A nanobody against a Stenotrophomonas RES family NAD+ phosphorylase

The binder covers a short β-strand and the neighbouring helices and loops of a RES family NAD+ phosphorylase from Stenotrophomonas. All structures and binding effects here are computed, and experiments might show otherwise.

Target sequence, possibly a single domain: MRLARIGSTGPTWAPDDMTGAGAATSPGRWNREGERVIYAAPSLAMAVLETAAHIDDSGLPLNKYVIEIDVPDEVWAARLIVSVHTLPVGWDAIPHGMVSIDTGSNWYAGGAHAIIELPSAIVPEETIVLINAQHADSRRMRAQATRRLQYNLLFRER

Starting nanobody: QVQLQESGGGLVQTGGSLRLSCKASGRTFDLYNIAWSRQAPGKQREFVASIFVDDNIEYYSGSVKGRFTVSRDNAKETVYLQMNDLKPEDSAVYYCAANDKSRRGLLFRDYDYWGRGTQVTVSS

Predicted starting complex, target first:
Amino acid sequence: MRLARIGSTGPTWAPDDMTGAGAATSPGRWNREGERVIYAAPSLAMAVLETAAHIDDSGLPLNKYVIEIDVPDEVWAARLIVSVHTLPVGWDAIPHGMVSIDTGSNWYAGGAHAIIELPSAIVPEETIVLINAQHADSRRMRAQATRRLQYNLLFRER
Amino acid sequence: QVQLQESGGGLVQTGGSLRLSCKASGRTFDLYNIAWSRQAPGKQREFVASIFVDDNIEYYSGSVKGRFTVSRDNAKETVYLQMNDLKPEDSAVYYCAANDKSRRGLLFRDYDYWGRGTQVTVSS
Repeated sequence: MRLARIGSTGPTWAPDDMTGAGAATSPGRWNREGERVIYAAPSLAMAVLETAAHIDDSGLPLNKYVIEIDVPDEVWAARLIVSVHTLPVGWDAIPHGMVSIDTGSNWYAGGAHAIIELPSAIVPEETIVLINAQHADSRRMRAQATRRLQYNLLFRER
Repeated sequence: QVQLQESGGGLVQTGGSLRLSCKASGRTFDLYNIAWSRQAPGKQREFVASIFVDDNIEYYSGSVKGRFTVSRDNAKETVYLQMNDLKPEDSAVYYCAANDKSRRGLLFRDYDYWGRGTQVTVSS
């Protein structure tokens, strides 16, 4: 399975970093502070959309890269999947609340599954993919930055 | 304290269906998250599906996506596993397992209570 992620270069890390340090410092919808999670998507279009939803009015993001993550078929088959129809009210809240955080943290804290597939709060018919960077199977995945991503001005201004 | 008993296993041909039942006995059914795990000979035990008691969130292994459905009947104190489109790879002993709902994790190795298991055999 090939997953997509939009990554950033920083002063001390490559955009294809697989340590989960970013989400551990600044949690997303599905993780707590300190949880080393990598946010990805099953398609590049979904990864771009998820990143674009956080673009603010200060300008378009710079230094973004398309990251491809190769997941062994055995690891992908063993992923945990949440049934969207059973998620409690509030999982898709903006800003995010404890329903989604508890769901993701439950998966992370258990440590048995390297990957969880969850609904997108933007397009609930589609999914996002989280990787537990501390699960042993994460070392069987390979991440590579393939190109820069330039956001089209159609996302922001006319 | 909970005692778990699986039933509904058996021999079925590829493409067939089975419904497993996990009957929980005791006064504490509503205190436990119940999960299904399976173990084939020579393989590690693997998670199949679970349903959380307080919010009824359903979790599935990718290996059973779209083929298996977990459900809970509180009146009967039973959790079910409907298995459709069965494949030879699904052949295993199926266990139901339970943890107190306050305990984190859906780890099949972290469950405090286990049933005796029921054999499912899918012929080619």

Numbering runs sequentially along each chain, without an antibody scheme, and residues are the binder's unless assigned to the target. Initially, CDR2 and the adjoining framework form backbone hydrogen bonds with target A77, R79, I81 and S83. Each mutant derives from the current lead, at first the starting nanobody, and is compared with it.

1. E58→L and Y59→R alter CDR2. E58 hydrogen-bonds through its backbone to target S83 and T86, while Y59 rests against target L80 and V82. The predicted effect on binding is strongly unfavorable. No reliable pose emerges; a charged arginine plausibly suits that hydrophobic patch poorly, though either mutation could be responsible.

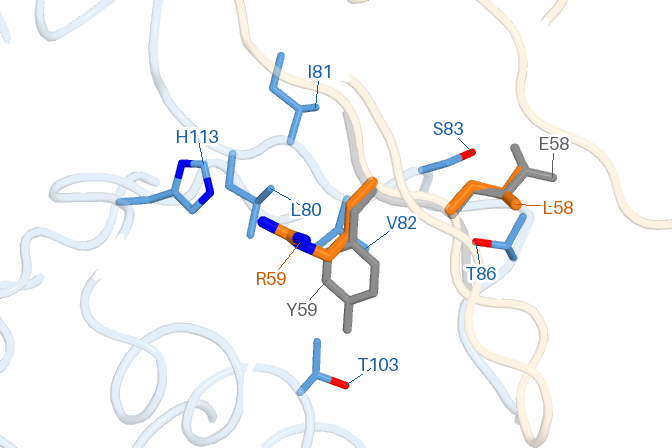
Y59→R and E58→L on the lead's pose near target L80, V82, S83 and T86, with old side chains gray, new ones orange and target residues blue. Throughout, dashed lines are the polar contacts of just the one model drawn; the description keeps to bonds found in a majority of the models.

2. I57→A shortens a side chain touching target P88, and E58→L replaces one lying against target T86. Modelled binding deteriorates sharply. The complex cannot be placed with confidence, perhaps because packing at the target loop is lost, although E58→L is common to both mutants so far.

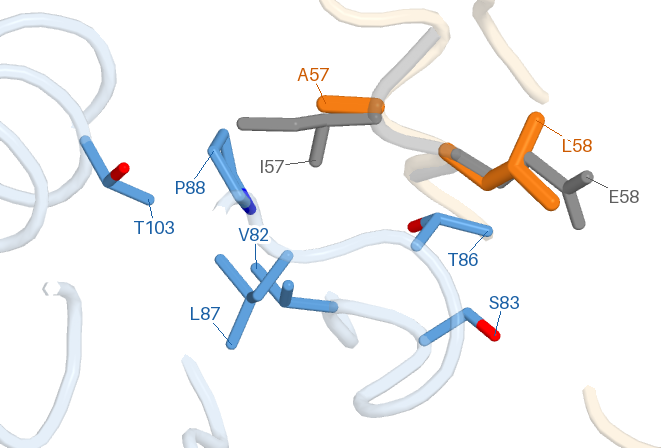
E58→L and I57→A on the lead's pose near target S83, T86 and P88.

3. E58→W, beside target S83 and T86, accompanies R104→Q in CDR3, where arginine grazes target N106. One would expect this mutant to bind far more weakly than the current lead. Without a dependable pose, the two effects cannot be separated.

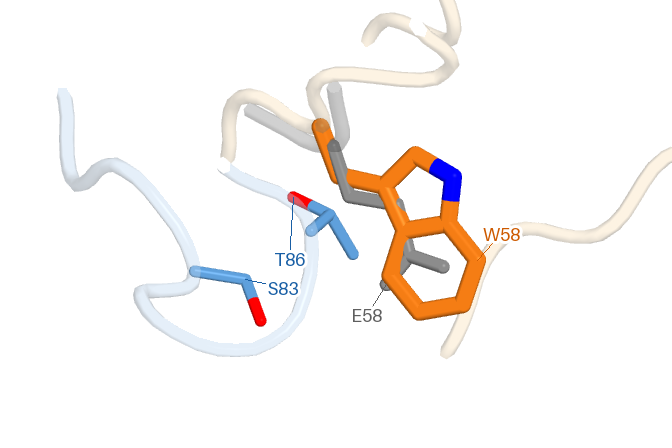
E58→W on the lead's pose beside target S83 and T86.

4. D55→T and G105→A affect residues that only brush the target, at T86 and P88 and at G110 respectively. The mutant is predicted to bind much worse. Its placement is uncertain, and such faint contacts do not explain the loss; CDR3 may need a backbone shape that glycine permits.

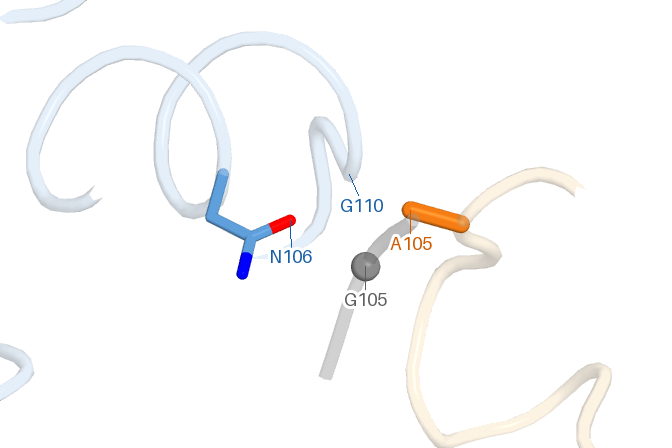
G105→A on the lead's pose near target N106 and G110.

5. Y59→M removes the ring against target L80 and V82, and D110→L changes a CDR3 residue without steady contact. The computed effect on binding is highly adverse, and no clear pose results. If position 59 is responsible, a flexible hydrophobic chain is not enough there.

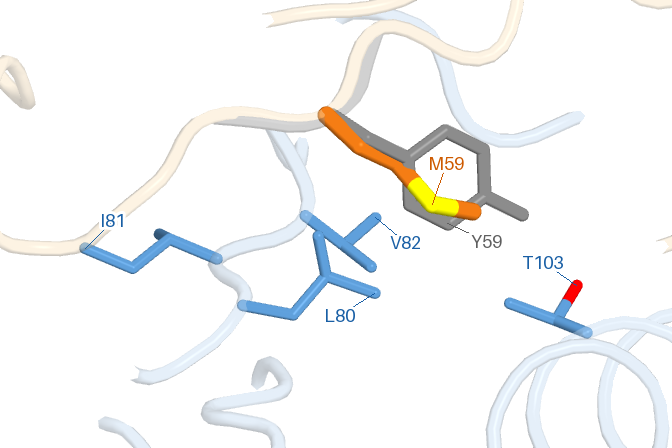
Y59→M on the lead's pose near target L80, V82 and T103.

6. D55→F and R104→L replace charged residues that lightly touch target T86 and P88, and target N106, respectively. Predicted binding remains comparable, so the lead stands. F55 reaches target M98 and V99, while I57 and Y59 gain contact with target T103. However, I57 leaves target P88 and E58 loses its backbone hydrogen bonds, which may cancel the gains.

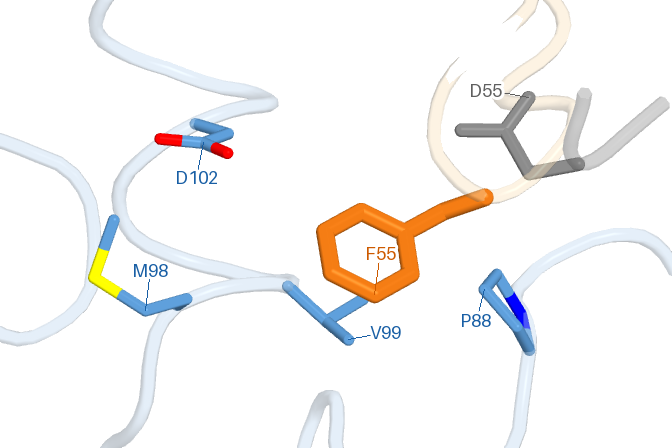
D55→F near target P88, M98, V99 and D102.

7. Y59→F deletes the hydroxyl from the ring against target L80 and V82, and R104→A shortens the side chain near target N106. Much weaker binding is expected, and the pose is unresolved. Since leucine was tolerated at 104, the hydroxyl may matter, but alanine could also simply be too small.

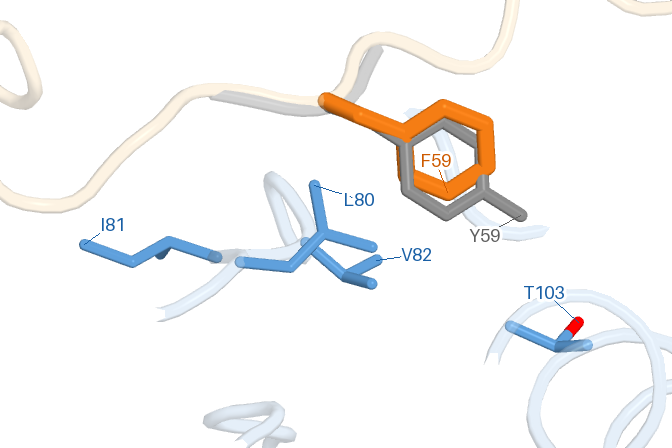
Y59→F on the lead's pose near target L80, V82 and T103.

8. N56→G removes a marginal contact with target T86, and Y59→N replaces the ring covering target L80 and V82. The prediction is for far poorer binding, with no settled pose. A small polar residue would presumably leave that patch uncovered.

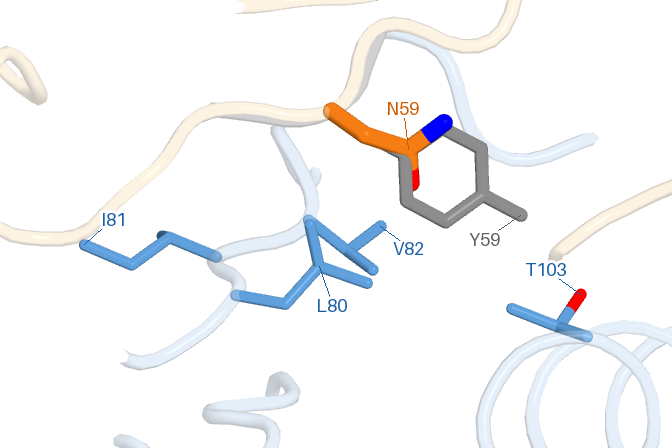
Y59→N on the lead's pose near target L80, V82 and T103.

9. N56→G, beside target T86, is now paired with L107→N in CDR3, where leucine skims target G110 and A112. The predicted effect is favorable, and this mutant becomes the current lead. N107 settles against target A112, and L106 now contacts target N106 and W107, suggesting a better-seated CDR3. Neither mutation is isolated, but tolerance of G56 implicates Y59→N in the previous loss.

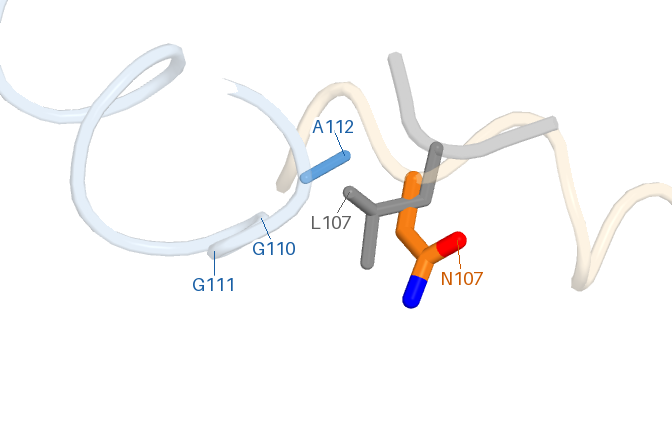
L107→N near target G110, G111 and A112.

10. L106→R replaces the leucine against target N106 and W107, while N107→L reverts the residue touching target A112. Computed binding deteriorates greatly, leaving no trustworthy pose. Because the starting design docked with L107, the likelier cause is a charge introduced beside the target's tryptophan.

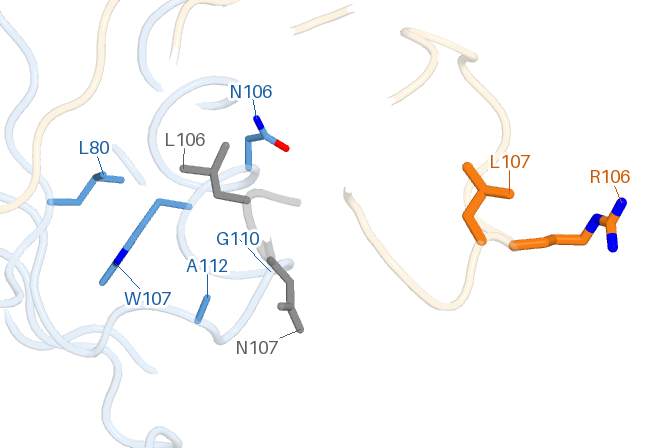
L106→R and N107→L on the lead's pose near target N106, W107 and A112.

11. L31→D in CDR1 and N99→V in CDR3 change residues lacking steady target contact. One would expect about equally tight binding, and the lead is retained. Both positions stay off the interface. Elsewhere, Y59 and N107 gain hydrogen bonds to the backbone of target T103 and G110, perhaps offset by G62 losing target A77 and L106 losing target W107.

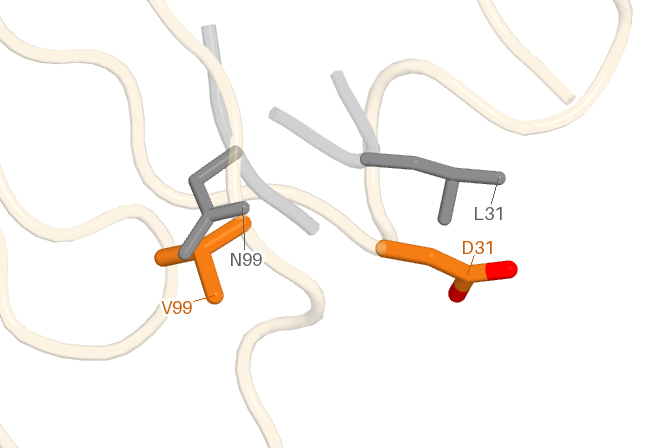
L31→D and N99→V, with no target residue close enough to draw.

12. D30→S in CDR1 and N99→T likewise alter residues that make no lasting contact. The mutant is predicted to bind about as well and is not adopted. Neither new residue engages the target. Y59 and N107 hydrogen-bond to target N106 and G110, while L106 leaves target W107, apparently an even exchange.

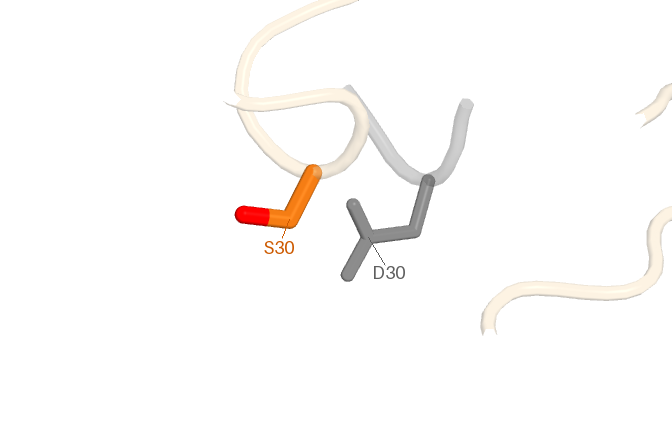
D30→S, with no target residue close enough to draw.

13. Y59→N and L106→N replace residues lying against target V82 and against target N106 and W107, respectively. The modelled effect on binding is severely unfavorable. No convincing pose remains, consistent with both sites preferring larger, less polar side chains.

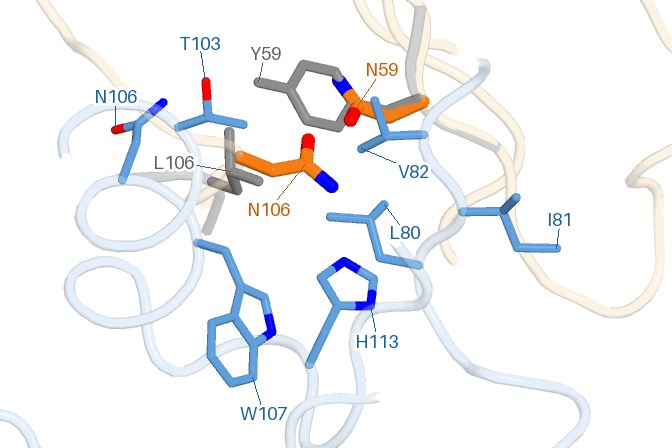
L106→N and Y59→N on the lead's pose near target V82, N106 and W107.

14. F52→E and D55→N change CDR2 residues at the rim, the former grazing target N106 and the latter target T86 and P88. Predicted binding improves, and both mutations enter the current lead. E52 has no steady contact and N55 only brushes target T86, so the contacts do not explain the gain.

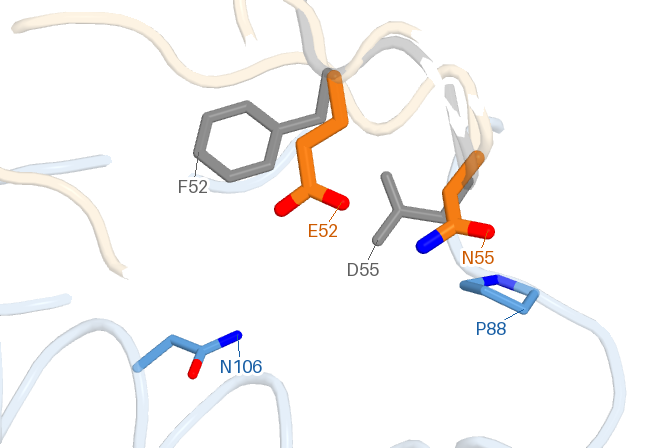
D55→N and F52→E near target P88 and N106.

15. E58→Y alters the residue bonded to target S83 and T86, and G105→L adds a side chain where glycine just reaches target N106. This mutant is expected to bind more weakly. Y58 nevertheless keeps the backbone bonds and lies against both target residues, while L105 skims target N106, A109 and G110. The contacts offer no clear cause, though losing glycine may strain CDR3.

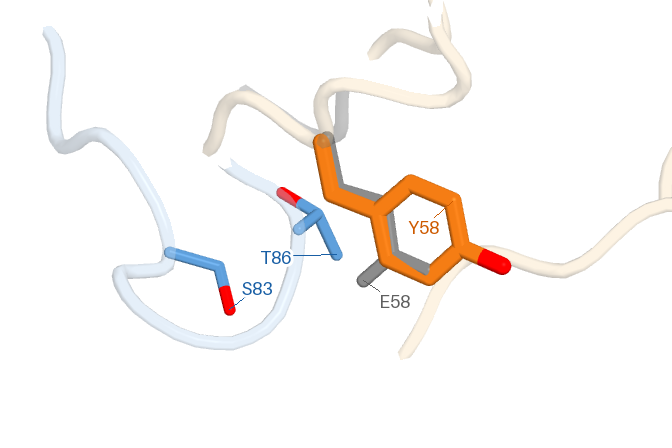
E58→Y beside target S83 and T86.

16. E58→K reverses the charge beside target S83 and T86, and G105→S replaces the glycine near target N106. The mutant is predicted to bind far worse, with no credible pose. Every replacement at either position has accompanied a loss, although none was tested alone.

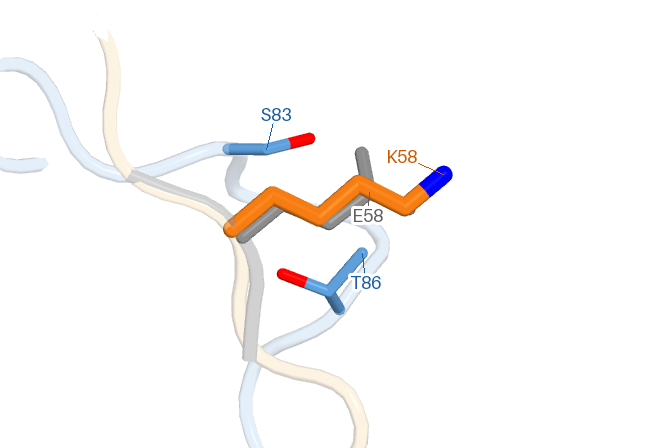
E58→K on the lead's pose beside target S83 and T86.

17. F29→S and Y32→L remove CDR1 rings, of which only Y32 touches the target, faintly, at N106. The computed effect on binding is essentially null, and the lead is unchanged. Neither replacement makes steady contact, suggesting that CDR1 contributes little.

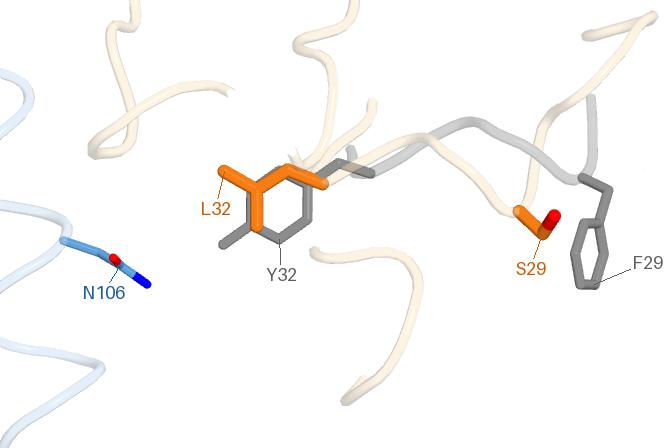
Y32→L and F29→S near target N106.

18. D54→S changes a CDR2 residue without steady contact, and F108→W enlarges a CDR3 ring against target A112 and H113. Modelled binding improves, making this mutant the current lead. W108 both lies against target H113 and hydrogen-bonds to it, plausibly through the indole NH that phenylalanine lacks. S54 stays clear, E52 gains a hydrogen bond to target N106, and R104 meets target S105. The tryptophan offers the more direct explanation, but is not isolated.

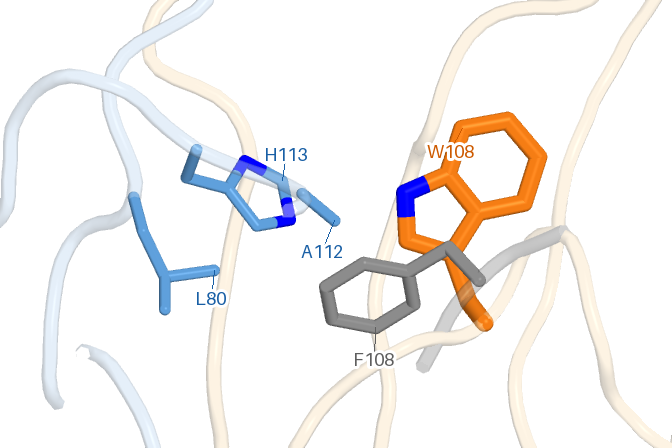
F108→W near target L80, A112 and H113.

The best design overall carries F52→E, D54→S, D55→N, N56→G, L107→N and F108→W. It has a confidently modelled interface and is predicted to bind far better than the starting nanobody.

Final nanobody: QVQLQESGGGLVQTGGSLRLSCKASGRTFDLYNIAWSRQAPGKQREFVASIEVSNGIEYYSGSVKGRFTVSRDNAKETVYLQMNDLKPEDSAVYYCAANDKSRRGLNWRDYDYWGRGTQVTVSS

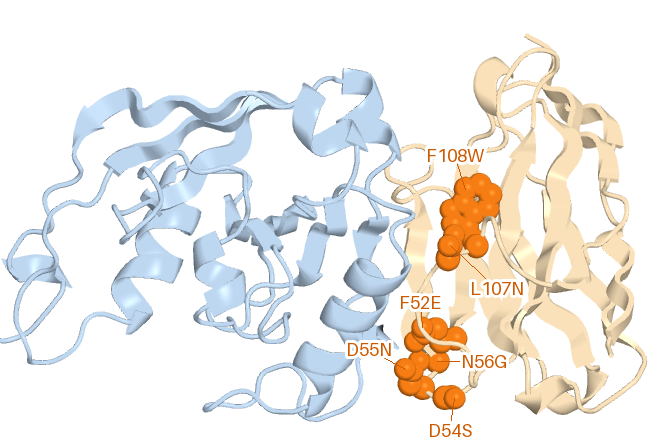
The final complex, with the target pale blue, the binder pale orange and side chains differing from the start as orange spheres.

The predictions favor a binder that holds two adjoining parts of this target. Along the strand, the backbones of E58, Y60, G62 and S63 bond to target S83, I81, R79 and A77. Hydrophobic side chains cover the surface alongside: Y59 at target L80 and V82, I57 at target L87 and P88, and F47, never varied, at target L80 and H113.

At the neighbouring helix and loop, the predictions favor glycine at 105, leucine at 106 against target N106 and W107, asparagine at 107 bonding to the backbone of target G110, and tryptophan at 108 against target H113. Polar E52 can also bond to target N106, while the tested positions in CDR1 and position 99 appear tolerant.

The changes to avoid are replacing Y59, even with phenylalanine, replacing E58 or G105, and placing a polar or charged residue at 106. Because all mutations came in pairs, these preferences remain inferences.